User: The target is a DUF1652 domain-containing protein: MNAQPRTDAWAANNAHSTVHYRLQAEAEPDSLCRVLNLFALQFLTPHSVQVSQQHDWLDIEVGIGGLSWHRAEVIAQKLRNLVCVGEVSLTNLQRVELAVV

The starting nanobody, numbered sequentially, is: EVQLVESGGGVVQPGGSLRLSCAASGFTVSSYFMSWVRQAPGKGPEWVSSIFRSSDYGLYADSVKGRFTISRDNSKNTLYLQMNSLRPEDTALYYCARDGFASGGLTIGYSSQGTLVTVSS

Predicted complex (target, then binder):
Amino acid sequence: MNAQPRTDAWAANNAHSTVHYRLQAEAEPDSLCRVLNLFALQFLTPHSVQVSQQHDWLDIEVGIGGLSWHRAEVIAQKLRNLVCVGEVSLTNLQRVELAVV
Amino acid sequence: EVQLVESGGGVVQPGGSLRLSCAASGFTVSSYFMSWVRQAPGKGPEWVSSIFRSSDYGLYADSVKGRFTISRDNSKNTLYLQMNSLRPEDTALYYCARDGFASGGLTIGYSSQGTLVTVSS
């Protein structure tokens, strides 16, 4: 019995983020696989993955839920440490702020 | 200068439909991850839907899945939200938002007044 979802109040409150990642990776045959593997190692299944190629770069967007913002930031840092990855940005869709004009 | 102008709100009965529009200027909508956010009276803002910049694929909050559809028209630089099967709990001031740029949350746009949707008998 190892598939115990985190259902306690703390985990439930922190696991309800929906996150959008945007990153660029070198357009090498294994780049997309390396990126997606980081999510798989965290036992996360993306809701959506969108990829387009711009010359020598892959522009990758990932929509994913069921993780805390802290976990999302940790994954972003791991993505930045990949040799084939250049820029990584992420947006917490559950965090909305009003901008003052 | 970045501007987002929402329109298309109104008063509708439960089960009705509305289509919201968000006209953007100062940037190209297709270059950004774009979102709809709503704020019900007395509550904090709530994410509703987003659209990827590289495709027409949308993300939706659980409360609106199957009823709302996000889309955009790049020739008009405009984002849309088609709202069907509206419910009283959808009553809110609706804003469009562009991604926060610096790894963070969504920021509701400058000068934005939003567009009011009221669902009542």
């Amino acid at each position: 019995m190892n598939a115990q979802p985190r259902t306690d109040a703390w985990a439930a409150n922190n696991a309800h983020s929906t996150v959008h990642y945007r990153l660029q990776a070198e357009a090498e045959p294994d780049s997309l696989c390396r990126v997606l593997n980081l999510f798989a190692l965290q036992f996360l299944t993306p809701h959506s993955v969108q990829v387009s190629q711009q010359h020598d770069w892959l522009d990758i967007e990932v929509g994913i839920g069921g993780l805390s913002w802290h976990r999302a930031e940790v994954i972003a840092q791991k993505l930045r440490n990949l040799v084939c990855v250049g820029e990584v940005s992420l947006t917490n869709l559950q965090r909305v702020e009003l901008a003052v004009v | 200068e970045v501007q987002l102008v929402e329109s298309g709100g109104g008063v509708v009965q439960p089960g009705g439909s509305l289509r919201l529009s968000c006209a953007a200027s100062g940037f190209t909508v297709s270059s950004y991850f774009m979102s709809w956010v709503r704020q019900a009276p007395g509550k904090g803002p709530e994410w509703v839907s987003s659209i990827f910049r590289s495709s027409d694929y949308g993300l939706y909050a659980d409360s609106v899945k199957g009823r709302f559809t996000i889309s955009r028209d790049n020739s008009k630089n405009t984002l849309y939200l088609q709202m069907n099967s509206l419910r009283p709990e959808d009553t809110a001031l609706y804003y469009c938002a562009r991604d926060g740029f610096a790894s963070g949350g969504l920021t509701i746009g400058y000068s934005s007044q939003g567009t009011l949707v009221t669902v009542s008998s």

Expert: Every structure and binding verdict here is computed rather than measured.

User: Is changing the binder's serine 103 to threonine and leucine 106 to isoleucine a gain or a loss?

Expert: A predicted loss. Leu106 rests against target Thr91, Leu93 and Val96, while Ser103 has no steady partner. Branching near the backbone may fit poorly, but the design cannot be placed reliably, so the start stays.

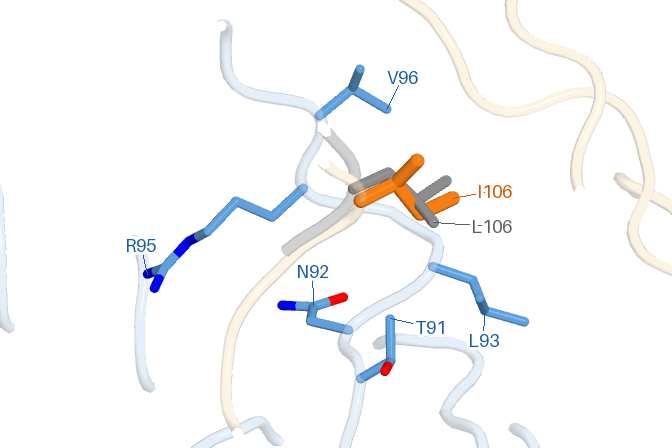
Leucine 106 to isoleucine, old side chain gray and new orange, with target Thr91, Leu93 and Val96 in blue. The close-ups each come from a single predicted structure, whose polar contacts are dashed; only those that persist from model to model count as bonds in the text.

User: Would phenylalanine 33 to leucine, serine 103 to tryptophan and glycine 104 to leucine be a step backward?

Expert: Yes, predicted binding worsens greatly. Phe33 touches target His20 and Leu93, and Gly104 hydrogen-bonds to target Asn92, backbone to backbone. No dependable complex emerges to separate the replacements' effects.

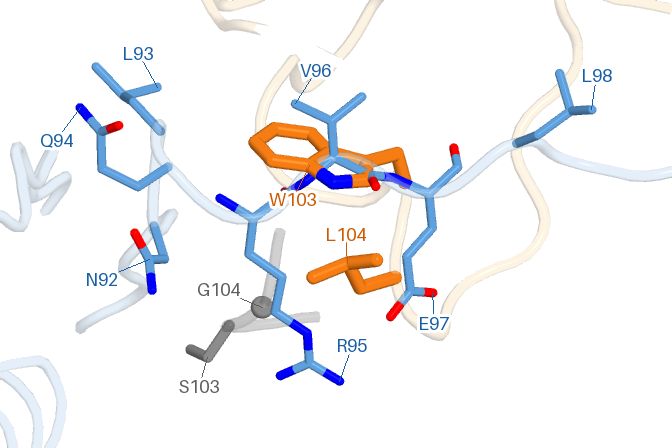
Glycine 104 to leucine and serine 103 to tryptophan, superimposed near target Asn92 through Leu98.

User: Give me a call on arginine 53 to tyrosine with glycine 105 to histidine: keep, cut or indifferent?

Expert: Keep both; modelled binding improves. Arg53 forms a salt bridge with target Asp59 but lies near the target's positive Arg22. Tyr53 hydrogen-bonds to both, plausibly relieving repulsion. His105 adds packing against target Arg95 and Glu97, so either replacement could be responsible.

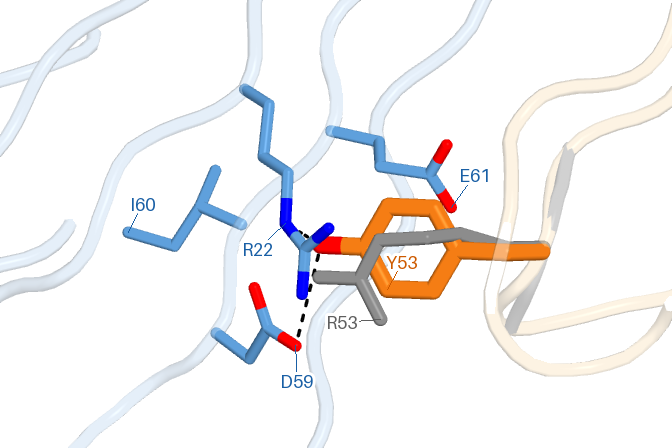
Arginine 53 to tyrosine beside target Arg22, Asp59 and Glu61.

User: Do aspartate 99 to asparagine, histidine 105 to glycine and isoleucine 108 to valine hold the target more firmly than the best design so far?

Expert: Yes, more firmly by prediction, and all carry forward. Asn99 keeps the hydrogen bond to target Thr91 and adds packing there. Gly105 gives up histidine's packing, and Val108 loses target Val96 but retains its backbone bonds. No single cause is isolated.

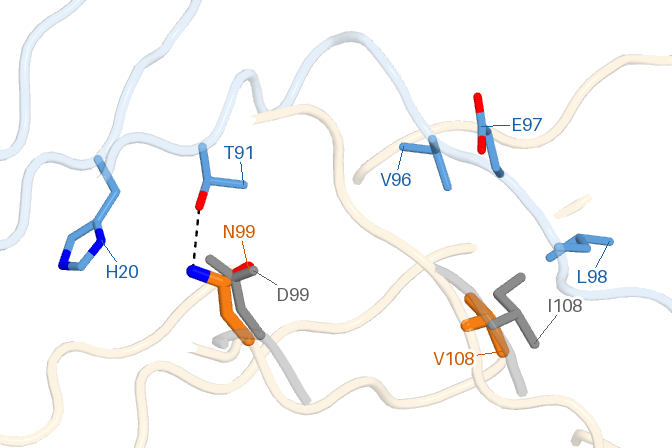
Isoleucine 108 to valine and aspartate 99 to asparagine, with target Thr91, Val96 and Leu98.

User: Would phenylalanine 52 to tyrosine, threonine 107 to tyrosine and valine 108 to phenylalanine change binding?

Expert: Yes, it is predicted to be much weaker, with no trustworthy placement. Phe52 nestles among target His20, Ser48, Gln50, Glu61 and Gly63, while Thr107 and Val108 meet target Ala99 and Leu98. Larger side chains may crowd these sites.

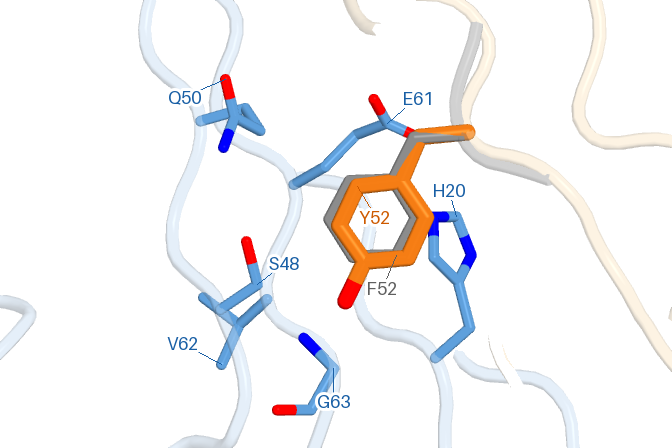
Phenylalanine 52 to tyrosine, superimposed near target His20, Ser48 and Gly63.

User: Is glycine 104 to glutamate with tyrosine 110 to methionine a gain or a loss?

Expert: Seemingly a large loss, as modelled. Glu104 forfeits glycine's backbone bonds to target Leu90 and Asn92, and binder Phe101 and Ser103 also lose hydrogen bonds, suggesting a displaced loop. Met110 touches target Val100 instead of Ala99 and Val101.

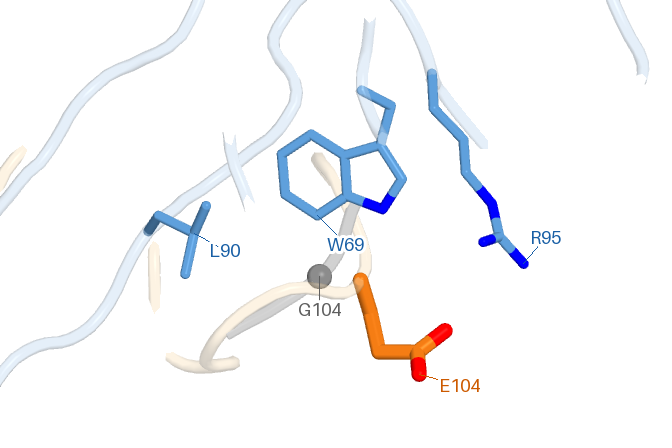
Glycine 104 to glutamate beside target Trp69, Leu90 and Arg95.

User: Would phenylalanine 52 to tyrosine with glycine 109 to lysine be a step backward?

Expert: Yes, expected binding falls sharply, and the new contacts are uncertain. Gly109 only grazes target Ala99. Another setback involving Tyr52 suggests that phenylalanine's site dislikes a hydroxyl, though lysine may contribute.

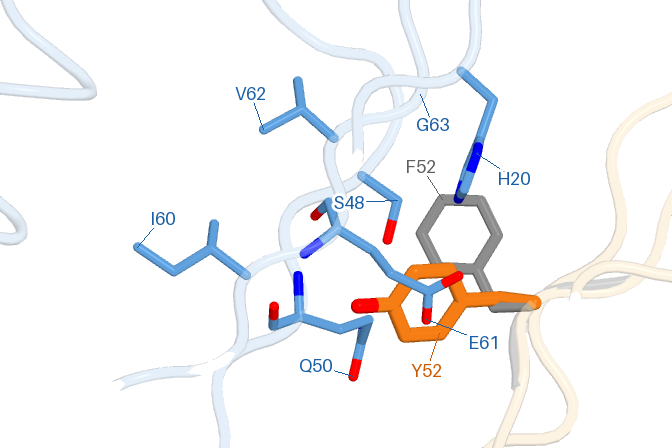
Phenylalanine 52 to tyrosine, overlaid near target His20, Gln50 and Glu61.

User: Keep, cut or indifferent: phenylalanine 101 to glutamate with threonine 107 to phenylalanine?

Expert: Indifferent; predicted binding is about flat, so neither carries forward. Glu101 loses target Arg22 and Ser89, and Phe107 exchanges target Ala99 for Glu97. Binder Tyr53 loses hydrogen bonds, perhaps offset by new packing from binder Phe33, Tyr53 and Tyr57.

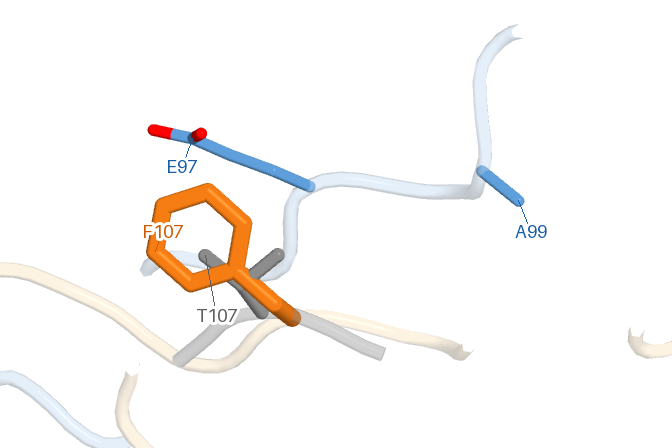
Threonine 107 to phenylalanine beside target Glu97 and Ala99.

User: Do phenylalanine 33 to tyrosine, leucine 59 to isoleucine and glycine 105 to leucine give a firmer hold?

Expert: No, a far looser one is predicted. Phe33 leans on target His20 and Leu93, whereas Leu59 and Gly105 hardly reach the target. Without a reliable complex, the cause stays open.

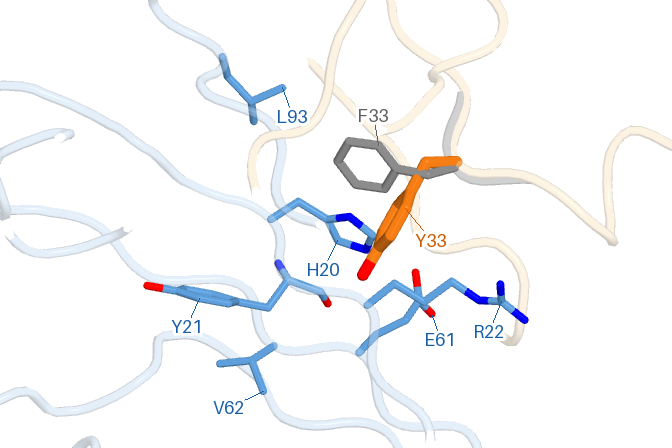
Phenylalanine 33 to tyrosine, superimposed near target His20 and Leu93.

User: Would arginine's return, as tyrosine 53 to arginine, plus tyrosine 57 to asparagine and phenylalanine 101 to proline, alter binding?

Expert: Yes, computed binding is far weaker, with no settled arrangement. The design removes aromatic rings that meet target Arg22, Asp59 and Ser48, and may restore the repulsion from Arg22.

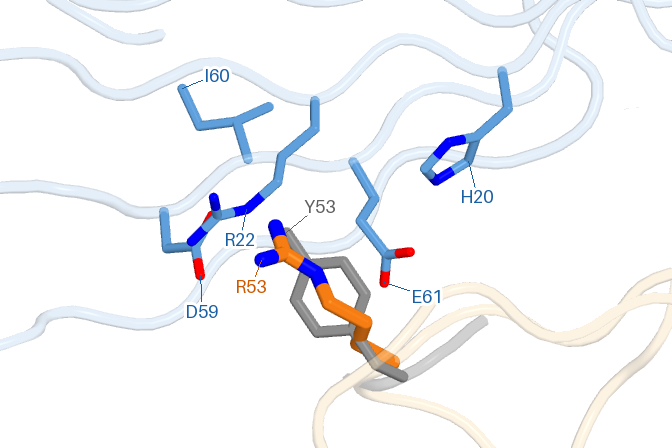
Tyrosine 53 to arginine, overlaid near target Arg22 and Asp59.

User: Gain or loss: serine 54 to tyrosine, glycine 104 to aspartate and valine 108 to leucine?

Expert: A heavy predicted loss. Ser54 hydrogen-bonds to target Glu61, while Gly104 and Val108 pair with the target's backbone. Added bulk could disturb these bonds, but the new geometry is unclear.

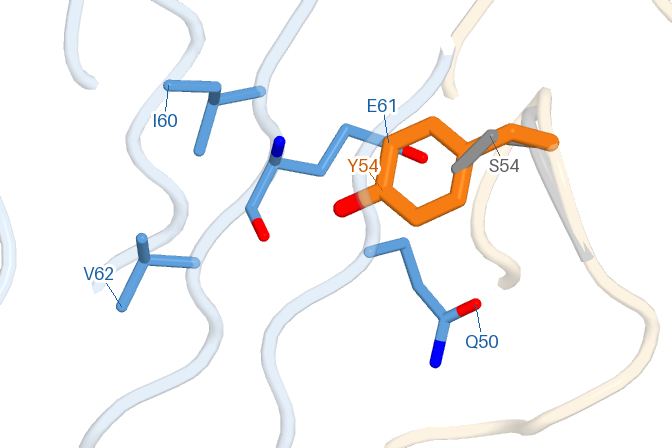
Serine 54 to tyrosine, superimposed near target Gln50 and Glu61.

User: Would phenylalanine 101 to lysine, serine 103 to tyrosine and glycine 104 to leucine set the binder back?

Expert: Yes, modelled binding worsens severely, leaving no credible placement. The replaced residues hydrogen-bond to target Ser89, Leu90 and Asn92, so this loop may lie too close to accept bulk.

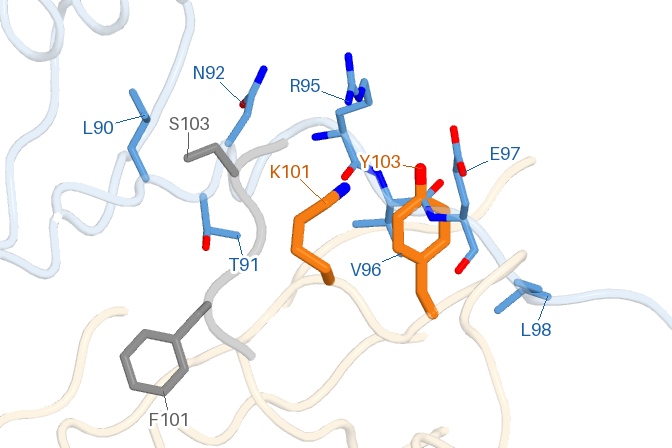
Phenylalanine 101 to lysine and serine 103 to tyrosine, overlaid near target Leu90, Thr91 and Asn92.

User: What is your call on alanine 102 to phenylalanine, glycine 104 to histidine and glycine 105 to glutamine?

Expert: Cut; predicted binding drops steeply. Phe102 finds no steady partner, although His104 reaches target Trp69 and Gln105 hydrogen-bonds to target Glu97. Binder positions 103 and 104 lose their bonds to target Leu90, which may outweigh those additions.

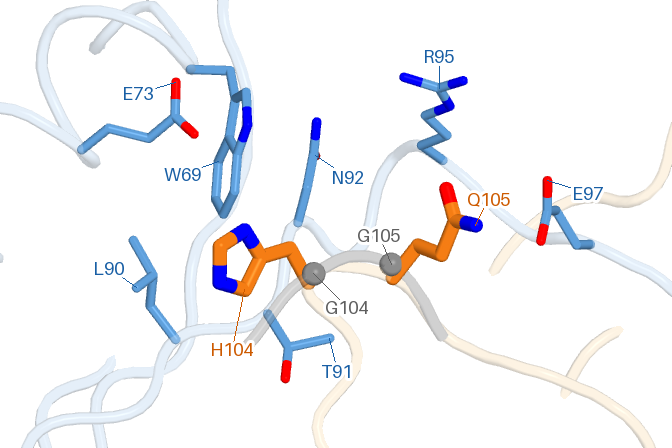
Glycine 104 to histidine and glycine 105 to glutamine, with target Trp69, Leu90 and Glu97.

User: Do tyrosine 53 to arginine, alanine 102 to aspartate and leucine 106 to serine hold the target more firmly?

Expert: No, much less firmly by prediction, and the docking is uncertain. Ala102 merely brushes target Leu90. Likelier costs are losing Tyr53's hydrogen bonds to target Arg22 and Asp59, and Leu106's hydrophobic contact with target Val96.

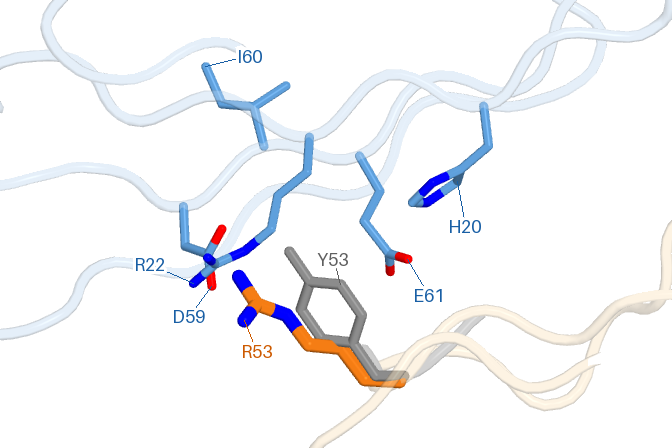
Tyrosine 53 to arginine, superimposed near target Arg22, Asp59 and Glu61.

User: Would a design with glycine 100 to threonine, glycine 104 to serine and tyrosine 110 to leucine bind differently from the best design so far?

Expert: Yes, more strongly as modelled, and all carry forward. Ser104 keeps the backbone bond to target Asn92, touches Trp69 and hydrogen-bonds to Arg95. Leu110 adds target Val100 to Ala99 and Val101, while Thr100 has no steady contact. The bonds to target Leu90 vanish here too, so their loss alone cannot explain the earlier setbacks.

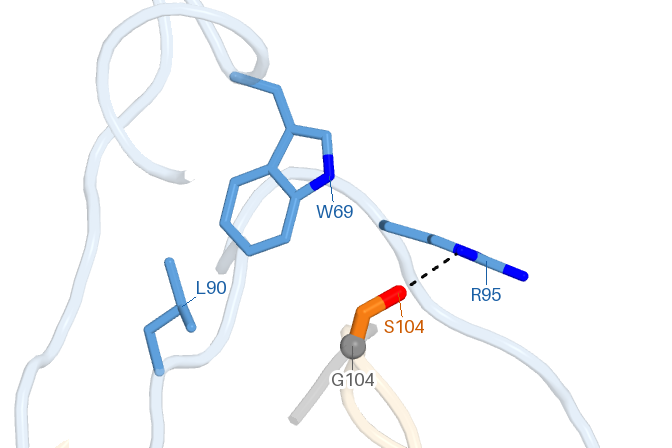
Glycine 104 to serine beside target Trp69, Leu90 and Arg95.

User: Is phenylalanine 52 to leucine with leucine 106 to methionine a gain or a loss?

Expert: A large computed loss, without a dependable complex. Phe52 fits against target His20 and its neighbours, and Leu106 against target Thr91, Leu93 and Val96. Both replacements remain hydrophobic, suggesting that shape matters.

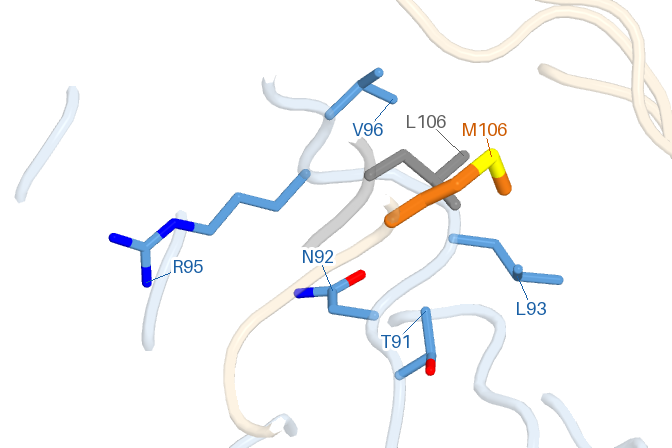
Leucine 106 to methionine beside target Thr91, Leu93 and Val96.

User: Would serine 54 to aspartate with asparagine 99 to serine be a step backward?

Expert: Yes, predicted binding worsens greatly. Aspartate may repel target Glu61, Ser54's partner, and Ser99 may fall short of target Thr91, which Asn99 reaches. The model is too uncertain to confirm either.

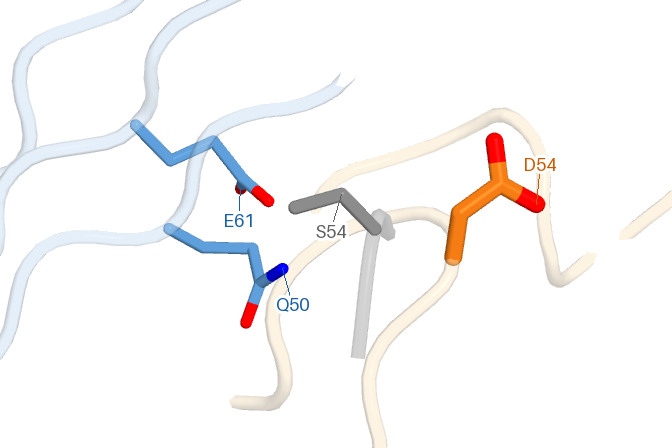
Serine 54 to aspartate, overlaid near target Gln50 and Glu61.

User: Which design is best overall?

Expert: The one carrying Tyr53, Asn99, Thr100, Ser104, Val108 and Leu110. Its interface is confidently modelled, and it is predicted to bind far better than the start.

Its sequence is: EVQLVESGGGVVQPGGSLRLSCAASGFTVSSYFMSWVRQAPGKGPEWVSSIFYSSDYGLYADSVKGRFTISRDNSKNTLYLQMNSLRPEDTALYYCARNTFASSGLTVGLSSQGTLVTVSS

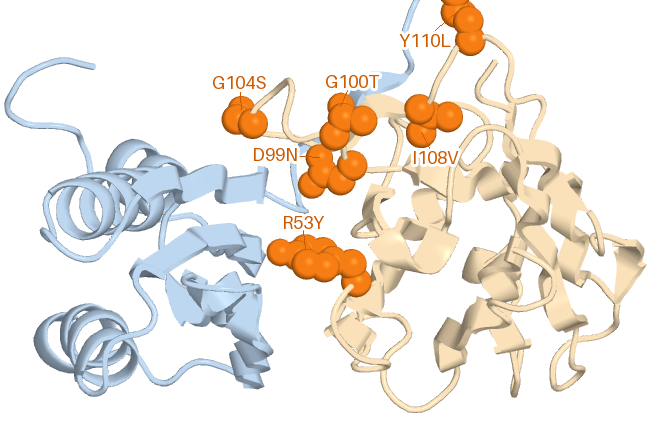
The whole final complex, target pale blue and binder pale orange, with side chains that differ from the start as orange spheres.

User: What does this target want from a binder?

Expert: The predictions favor aromatic and neutral polar side chains against its strands: binder Phe33 and Phe52 around target His20, Tyr53 bridging target Arg22 and Asp59, Ser54 at target Glu61, and Asn99 at target Thr91.

They also favor backbone pairing of binder Leu106 and Val108 with target Arg95, Glu97 and Ala99, with aliphatic side chains there and at binder position 110 covering the target's hydrophobic tail. Binder position 104 appears to need something small, such as serine or glycine.

Because the replacements come in groups, individual preferences remain inferences. Still, the predictions argue against bulk or negative charge at binder positions 54 and 104, arginine at 53, and even conservative replacements at 33, 52 and 106.